Reshaping a minibinder against a YkuK family protein

The target, a ribonuclease H-like YkuK family protein from Proteinivorax (possibly one domain of it): MIAIKSITHGDVSLSQVCKLIKNYIQDDIDQNYEITIGTDSQNTSSTKAVIVIAIRRLGKGGIFFYDIRRVKKINNIKEKIYFETSLSLEIAQKLMTHLKIEELPCNLSIHIDIGKNGPTSRMIPEIVGWVKGCGFDCEIKPEATTASSIANKFSK

The starting design, a 68-residue minibinder: NMTDKEIRKIIKKDLKELFSRMNKKERKALKKLLKGMSLGFKAFVLGKMVELTDKQLKEFIKGLIKSQ

The two are predicted to dock like this:
Amino acid sequence: MIAIKSITHGDVSLSQVCKLIKNYIQDDIDQNYEITIGTDSQNTSSTKAVIVIAIRRLGKGGIFFYDIRRVKKINNIKEKIYFETSLSLEIAQKLMTHLKIEELPCNLSIHIDIGKNGPTSRMIPEIVGWVKGCGFDCEIKPEATTASSIANKFSK
Amino acid sequence: NMTDKEIRKIIKKDLKELFSRMNKKERKALKKLLKGMSLGFKAFVLGKMVELTDKQLKEFIKGLIKSQ
Repeated sequence: MIAIKSITHGDVSLSQVCKLIKNYIQDDIDQNYEITIGTDSQNTSSTKAVIVIAIRRLGKGGIFFYDIRRVKKINNIKEKIYFETSLSLEIAQKLMTHLKIEELPCNLSIHIDIGKNGPTSRMIPEIVGWVKGCGFDCEIKPEATTASSIANKFSK
Repeated sequence: NMTDKEIRKIIKKDLKELFSRMNKKERKALKKLLKGMSLGFKAFVLGKMVELTDKQLKEFIKGLIKSQ
């Protein structure tokens, strides 16, 4: 069972997250909504990964949820990117199943913390191909900032 | 916790399945990706790739070839 955290609501189940997202959208149905999912990880004695689900009213505020996973330390940067991507995809697929998001007036995208000029930029085609292959929109840096910024703050 | 022998058996099984869904160029690209990965992580990645549909796998491999 996945215990997802909310600053406002404490620990919640994935089904409760879906209910909270629906309520957030329904509270102001005429706004433009985007759901973004991103993961960041940091190493200490283990790898701490933070998966963020962010819901934005475009041009206004938003709410977010996060999940924390700890796994055996991953030292290889390519392995870390694959792992982070897999976690974002896992959560996104579960949201799609629970939320029936195609019926809501919002877009869902996965944010990948890879930039065109960064040290892992060569991986962009394979990671984007994976995410888009799974049926999700995909953003890289610099457009992919909100979810990965939140994930970075909690991964430390 | 799994032994190296058990992990290698899973890797062999998953590679056989994936290769049956790939052409020669695609198989070479996957082998190149796995080179340099730890044993346990090879098993992890292959397990994720096996879960993909043929369409999804094709899209991933297209990106992988472009990355190389």

The site lay on two helical stretches of the target. One carried Lys78, Glu79, Tyr82, Phe83 and Ser86, with Asn76 in a loop just before it. The other ran from Arg122 to Cys134 and included Pro125, Glu126, Gly129, Trp130 and Gly133. The binder met this surface mainly with its third and fourth helices. Every structure and binding change described here was computed, and none was measured in the lab.

Each step made one mutation in the working design, the best one found up to that point. The first, S67N, reduced predicted binding sharply. Ser67, at the end of the binder's fourth helix, had hydrogen-bonded to the backbone of target Arg122 and Glu126, and to the Glu126 side chain. With asparagine, the complex could not be modelled with confidence. The larger amide may not have fitted where a hydroxyl sat so close to the target's main chain. Serine stayed.

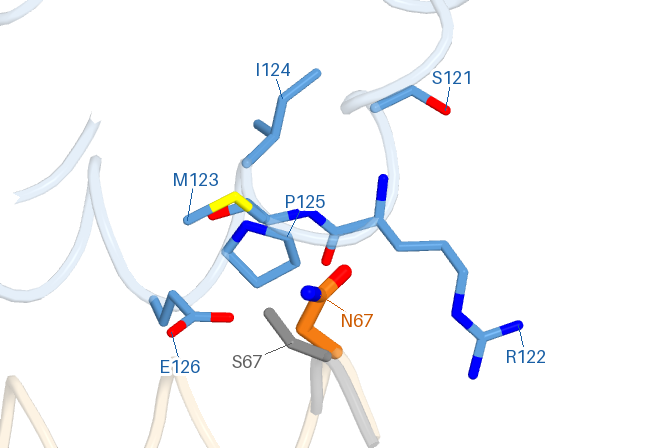
S67N laid onto the earlier design's pose near target Arg122 and Glu126, with the old side chain in gray, the new one in orange and target residues in blue. Here and below, any dashes link polar atoms that lie close in one sampled model; the text counts only contacts that most of the models share.

Next came E59V, which improved predicted binding. Binder Glu59, in the fourth helix, had rested against target Gly129 and Gly133, and valine did the same. Glycines leave a bare patch on a helix with no charge to pair with, so a compact nonpolar group probably suited it better than a carboxylate. Elsewhere, the backbone of binder Gly36 gained a hydrogen bond to target Asn76. Val59 entered the working design.

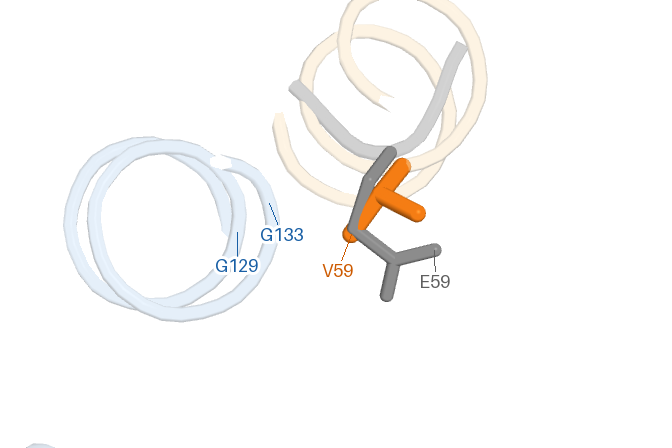
E59V opposite target Gly129 and Gly133.

With L64K, the modelled interface deteriorated badly. Leu64, in the binder's fourth helix, had leaned on target Glu126. A lysine beside a glutamate might suggest a salt bridge, but no reliable binding mode emerged. Leucine's nonpolar bulk may have mattered more than the chance to pair charges.

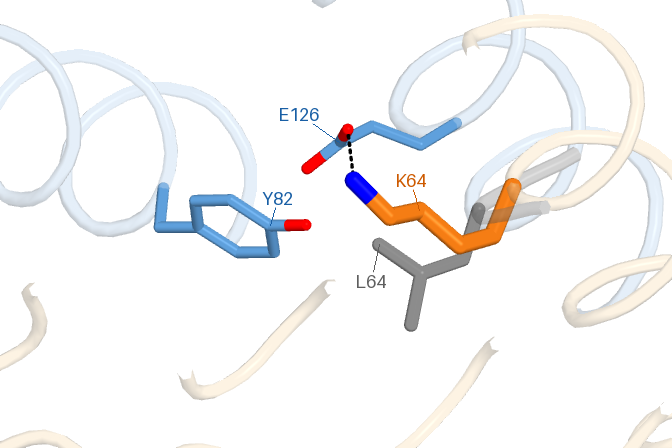
L64K near target Tyr82 and Glu126.

L64R, at the same position, was also predicted to bind far worse. Arginine offers a broader charged group for hydrogen bonding, yet the binder's placement was again too uncertain to read. The two results suggested that a long, positive side chain could not replace leucine's packing against target Glu126, and Leu64 remained.

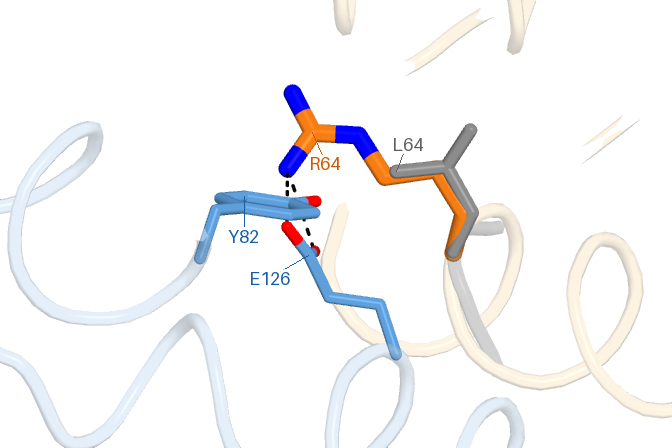
L64R with target Tyr82 and Glu126.

F41L caused a large drop in predicted binding. Phe41, in the binder's third helix, had nestled against target Glu79, Tyr82 and Phe83, and the leucine variant yielded no trustworthy complex. Leucine is hydrophobic too, so the likely loss was the broad, flat ring that reached across all of these residues. Phenylalanine was retained.

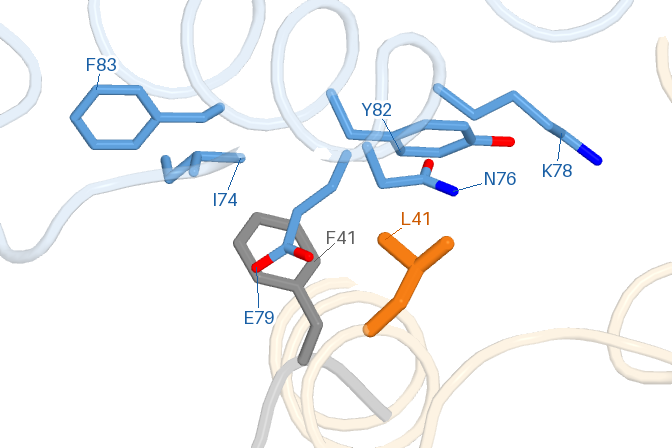
F41L beside target Glu79, Tyr82 and Phe83.

After Q56E, predicted binding was essentially unchanged. Gln56, in the binder's fourth helix, had touched target Gly133 and hydrogen-bonded to its backbone. Glutamate gave up that bond but lay against both Gly133 and Cys134. The two side chains have nearly the same shape, which perhaps counted for more than the bond or the charge. The working design kept glutamine.

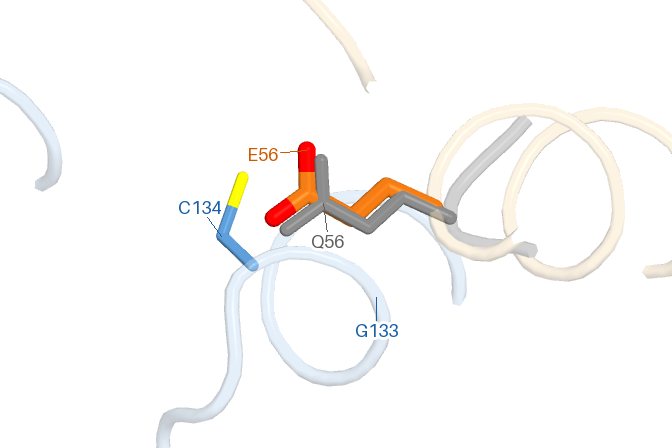
Q56E next to target Gly133 and Cys134.

The K66Y variant was predicted to bind much worse. Like the lysine before it, tyrosine at this position in the binder's fourth helix lay on target Pro125. The losses were farther away: binder Gly36 no longer bonded to target Asn76, and binder Met49 left target Trp130. A rigid ring may have shifted the binder where a flexible chain could adapt, though the loss of positive charge could also have contributed. Lys66 stayed.

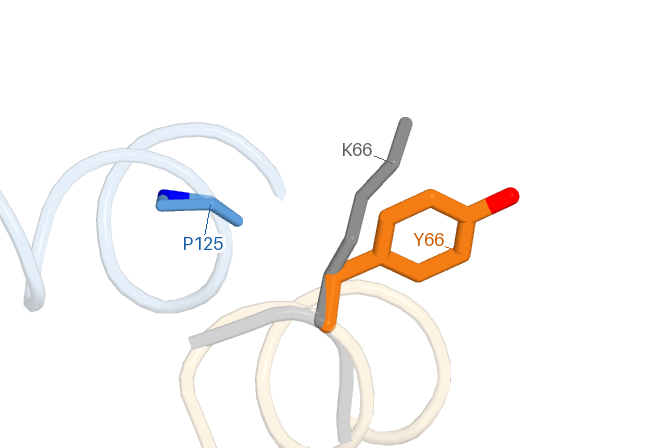
K66Y against target Pro125.

F60L greatly reduced predicted binding. Phe60, in the binder's fourth helix, had bridged the two halves of the site by touching target Tyr82, Glu126 and Trp130, whereas leucine reached only Trp130. Binder Met37 and Val45 also came away from Tyr82, and the bond from Gly36 to target Asn76 disappeared, although binder Ser67 gained contact with target Pro125. The ring seemed to seat its neighbours as well as itself, and it was kept.

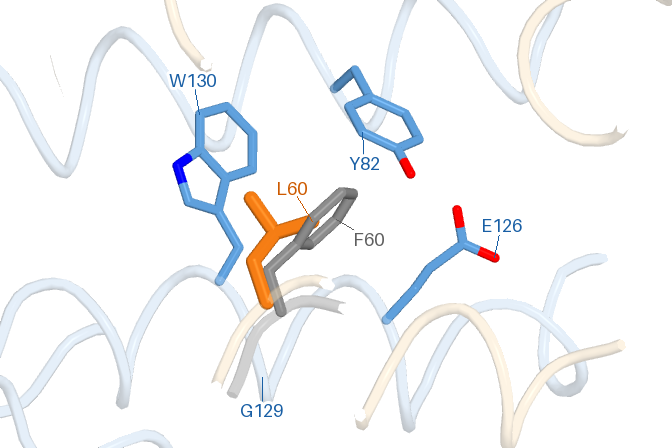
F60L among target Tyr82, Glu126 and Trp130.

The modelled interface deteriorated steeply with S67G. Serine's hydrogen bonds to target Arg122 and Glu126 vanished, and glycine only grazed Arg122 and Pro125. Farther off, binder Gly36, Met37 and Lys48 lost their contacts with target Asn76, Tyr82 and Trp130, respectively. Taken with the asparagine result, this suggested that the position needed the hydroxyl itself as well as a small size. Ser67 remained.

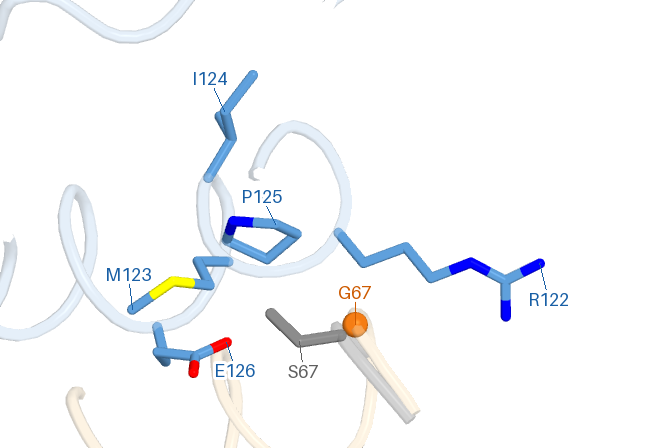
S67G alongside target Arg122, Pro125 and Glu126.

F41N left predicted binding far lower. In place of phenylalanine's packing on target Glu79, Tyr82 and Phe83, there was no dependable arrangement to inspect. Asparagine is both smaller and polar, presumably a poor match for aromatic neighbours that leucine had not satisfied either. The mutation was dropped.

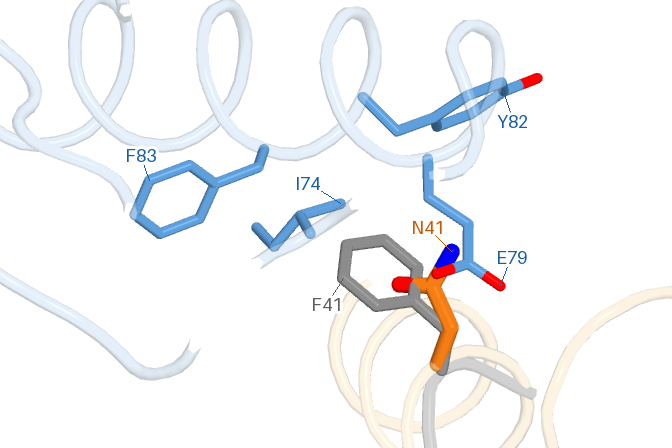
F41N laid onto the earlier design's pose near target Glu79, Tyr82 and Phe83.

V45I improved the modelled interface. Val45, in the binder's third helix, had rested on target Tyr82, and isoleucine kept that partner. The contacts alone did not explain the gain, but isoleucine preserves valine's branching while adding a carbon, which may have filled the space beside the ring more snugly. Ile45 joined Val59 in the working design.

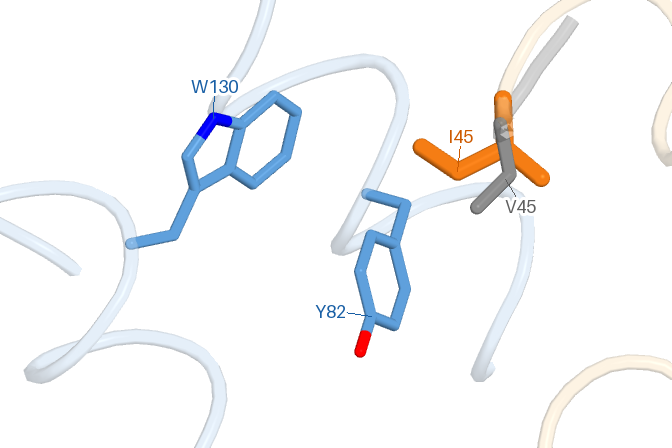
V45I near target Tyr82 and Trp130.

With Q56V, predicted binding fell a long way. Binder Gln56 had lain on target Gly133, and valine touched Gly133 and Cys134, just as glutamate had. Farther along the helix, however, binder Gly63 lost its backbone-to-backbone hydrogen bond with target Glu126, and Ser67 stopped packing on that residue. A short, branched side chain here may have nudged the helix out of position in a way the longer, polar ones did not. Gln56 stayed.

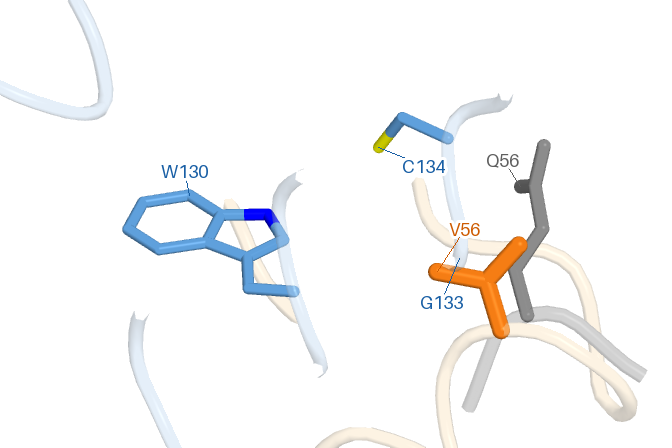
Q56V beside target Trp130, Gly133 and Cys134.

The L33F variant was predicted to bind worse. Leu33, in the binder's second helix, had packed against target Tyr82, as did phenylalanine. Binder Gln56 gained a hydrogen bond to the backbone of target Gly133, but binder Phe41 lost touch with target Phe83. The added bulk possibly crowded the side chains already gathered around Tyr82, and leucine was retained.

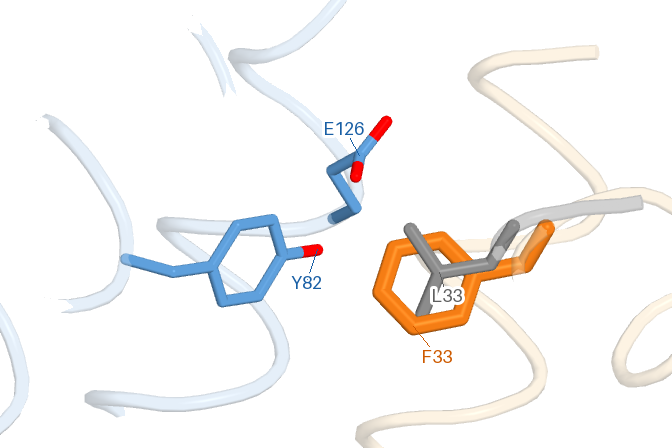
L33F with target Tyr82 and Glu126.

S67N was then tried with Val59 and Ile45 in place, and predicted binding was heavily reduced. Serine had been bonding to target Arg122 and Glu126 and sitting against Pro125 and Glu126. Asparagine once more gave no credible model of the complex, so the gains elsewhere apparently could not compensate, and serine stayed.

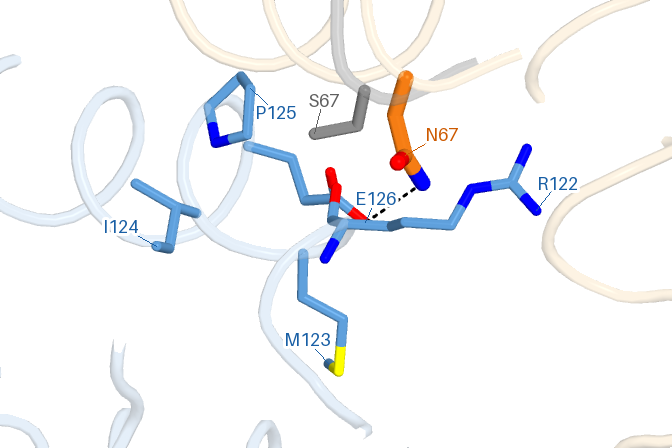
S67N near target Arg122, Pro125 and Glu126.

M49F increased predicted binding. Met49, in the binder's third helix, had touched target Trp130, while phenylalanine reached both Trp130 and Tyr82. The ring thus linked the two halves of the site, much as binder Phe60 did, and its flat, rigid surface probably suited those aromatic partners better than a slender methionine. Phe49 was carried forward with Val59 and Ile45.

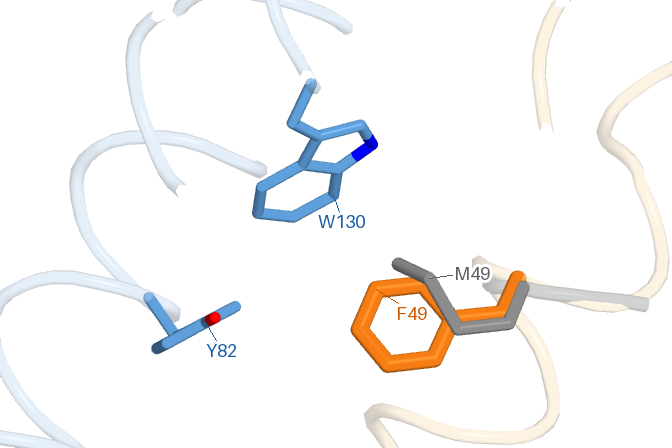
M49F with target Tyr82 and Trp130.

On this updated background, S67N was predicted to bind far worse than serine. This time the contacts could be read. Asparagine lay against target Arg122 and kept hydrogen bonds to its backbone and to the Glu126 side chain, but lost the bond to the Glu126 backbone and the packing on Pro125 and Glu126. Binder Gly63 also lost its backbone bond to Glu126. The larger side chain seemed to hold the helix end away from the target, and Ser67 was kept.

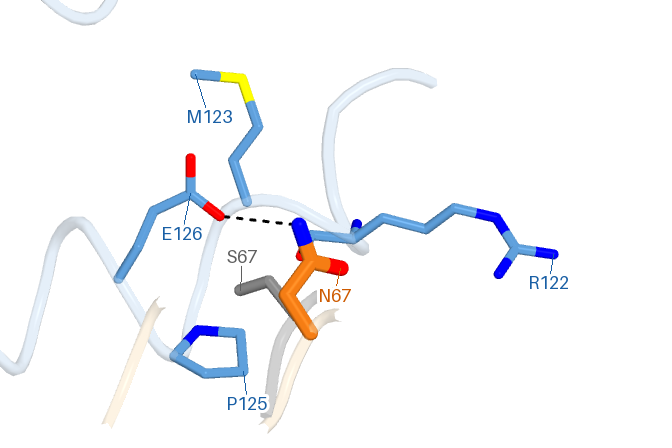
S67N among target Arg122, Met123, Pro125 and Glu126.

F41Y made the modelled interface much worse. Tyrosine formed hydrogen bonds to the backbone of target Glu79 and Phe83 and still lay against Glu79, but it lost phenylalanine's packing on Tyr82 and Phe83. Accommodating the hydroxyl may have pulled the ring from its seat. Together with leucine and asparagine, this pointed to a spot fitted closely to a plain phenyl ring, so Phe41 remained.

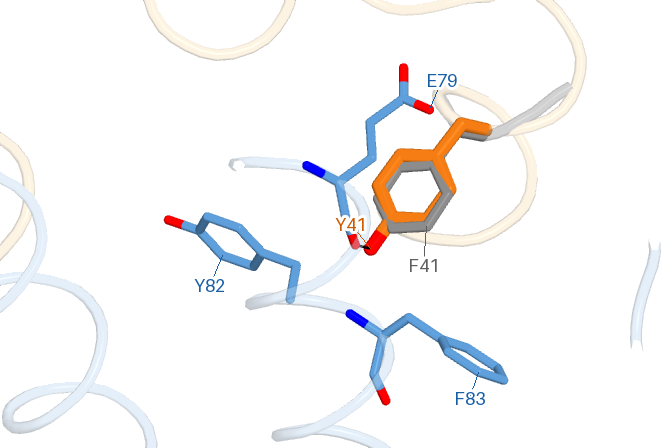
F41Y against target Glu79, Tyr82 and Phe83.

K66R left predicted binding about where it was. Arginine rested on target Pro125 as lysine had. Unlike tyrosine, both are long, flexible and positively charged, which may be why they were interchangeable. The working design continued with lysine.

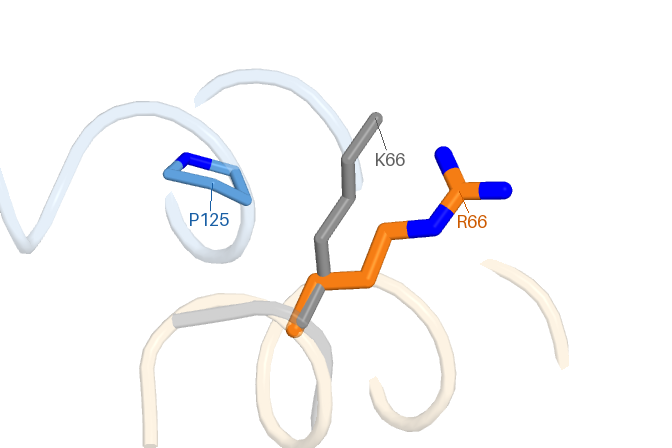
K66R next to target Pro125.

L52Y reduced predicted binding. Leu52, in the loop between the binder's third and fourth helices, had packed on target Trp130. Tyrosine kept that contact, added a hydrogen bond to Trp130 and reached Cys134, but binder Phe49 came away from target Tyr82. The new contacts apparently did not repay the disturbance to that neighbouring ring, and leucine stayed.

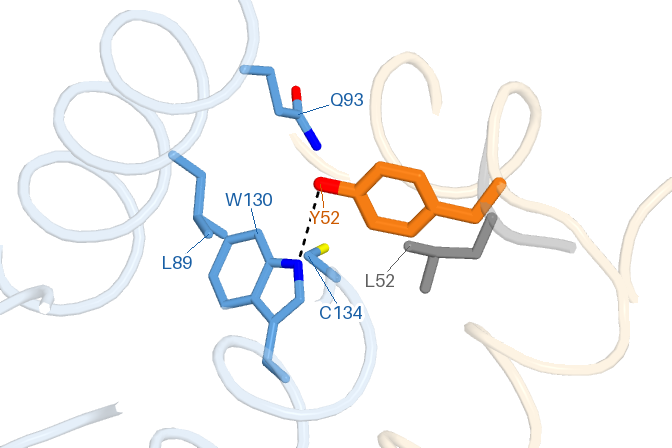
L52Y near target Trp130 and Cys134.

The best design overall carried E59V, V45I and M49F. It was predicted to bind far better than the starting design, and its interface was modelled with confidence.

Its sequence: NMTDKEIRKIIKKDLKELFSRMNKKERKALKKLLKGMSLGFKAFILGKFVELTDKQLKVFIKGLIKSQ

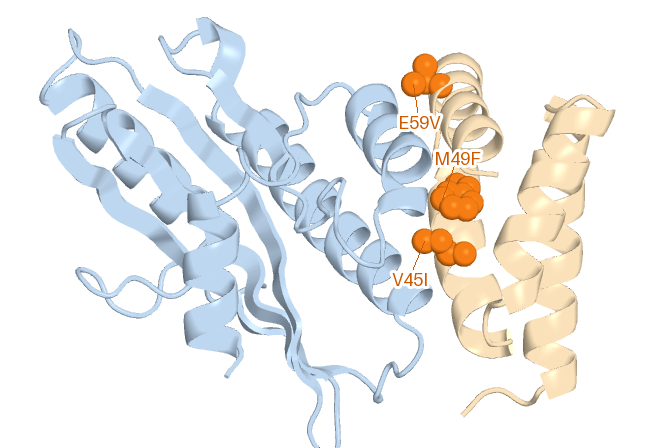
The final complex, with the target in pale blue, the binder in pale orange and the side chains that differ from the start as orange spheres.

For this target, the predictions favored a closely fitted nonpolar surface over Tyr82, Phe83 and Trp130. On the binder, that meant phenylalanine at 41 against the first two, phenylalanines at 49 and 60 spanning Tyr82 and Trp130, and isoleucine at 45 alongside them. Leucine was preferred to an aromatic ring at 33 and 52, and to a positively charged residue at 64. Valine suited position 59, over the target's Gly129 and Gly133.

The favored polar anchor was binder Ser67, bonded to target Arg122 and Glu126, with the backbone of binder Gly63 also bonded to Glu126. At the other end of the site, binder Gly36 and Ser38 bonded to target Asn76 and Glu79, though neither was mutated. There was some latitude at binder position 56, for glutamine or glutamate but not valine, and at 66, for lysine or arginine but not tyrosine. Above all, the predictions argued against shrinking the rings at 41 and 60, replacing Ser67 with asparagine or glycine, and gaining a hydrogen bond at the expense of packing on the target's aromatic residues.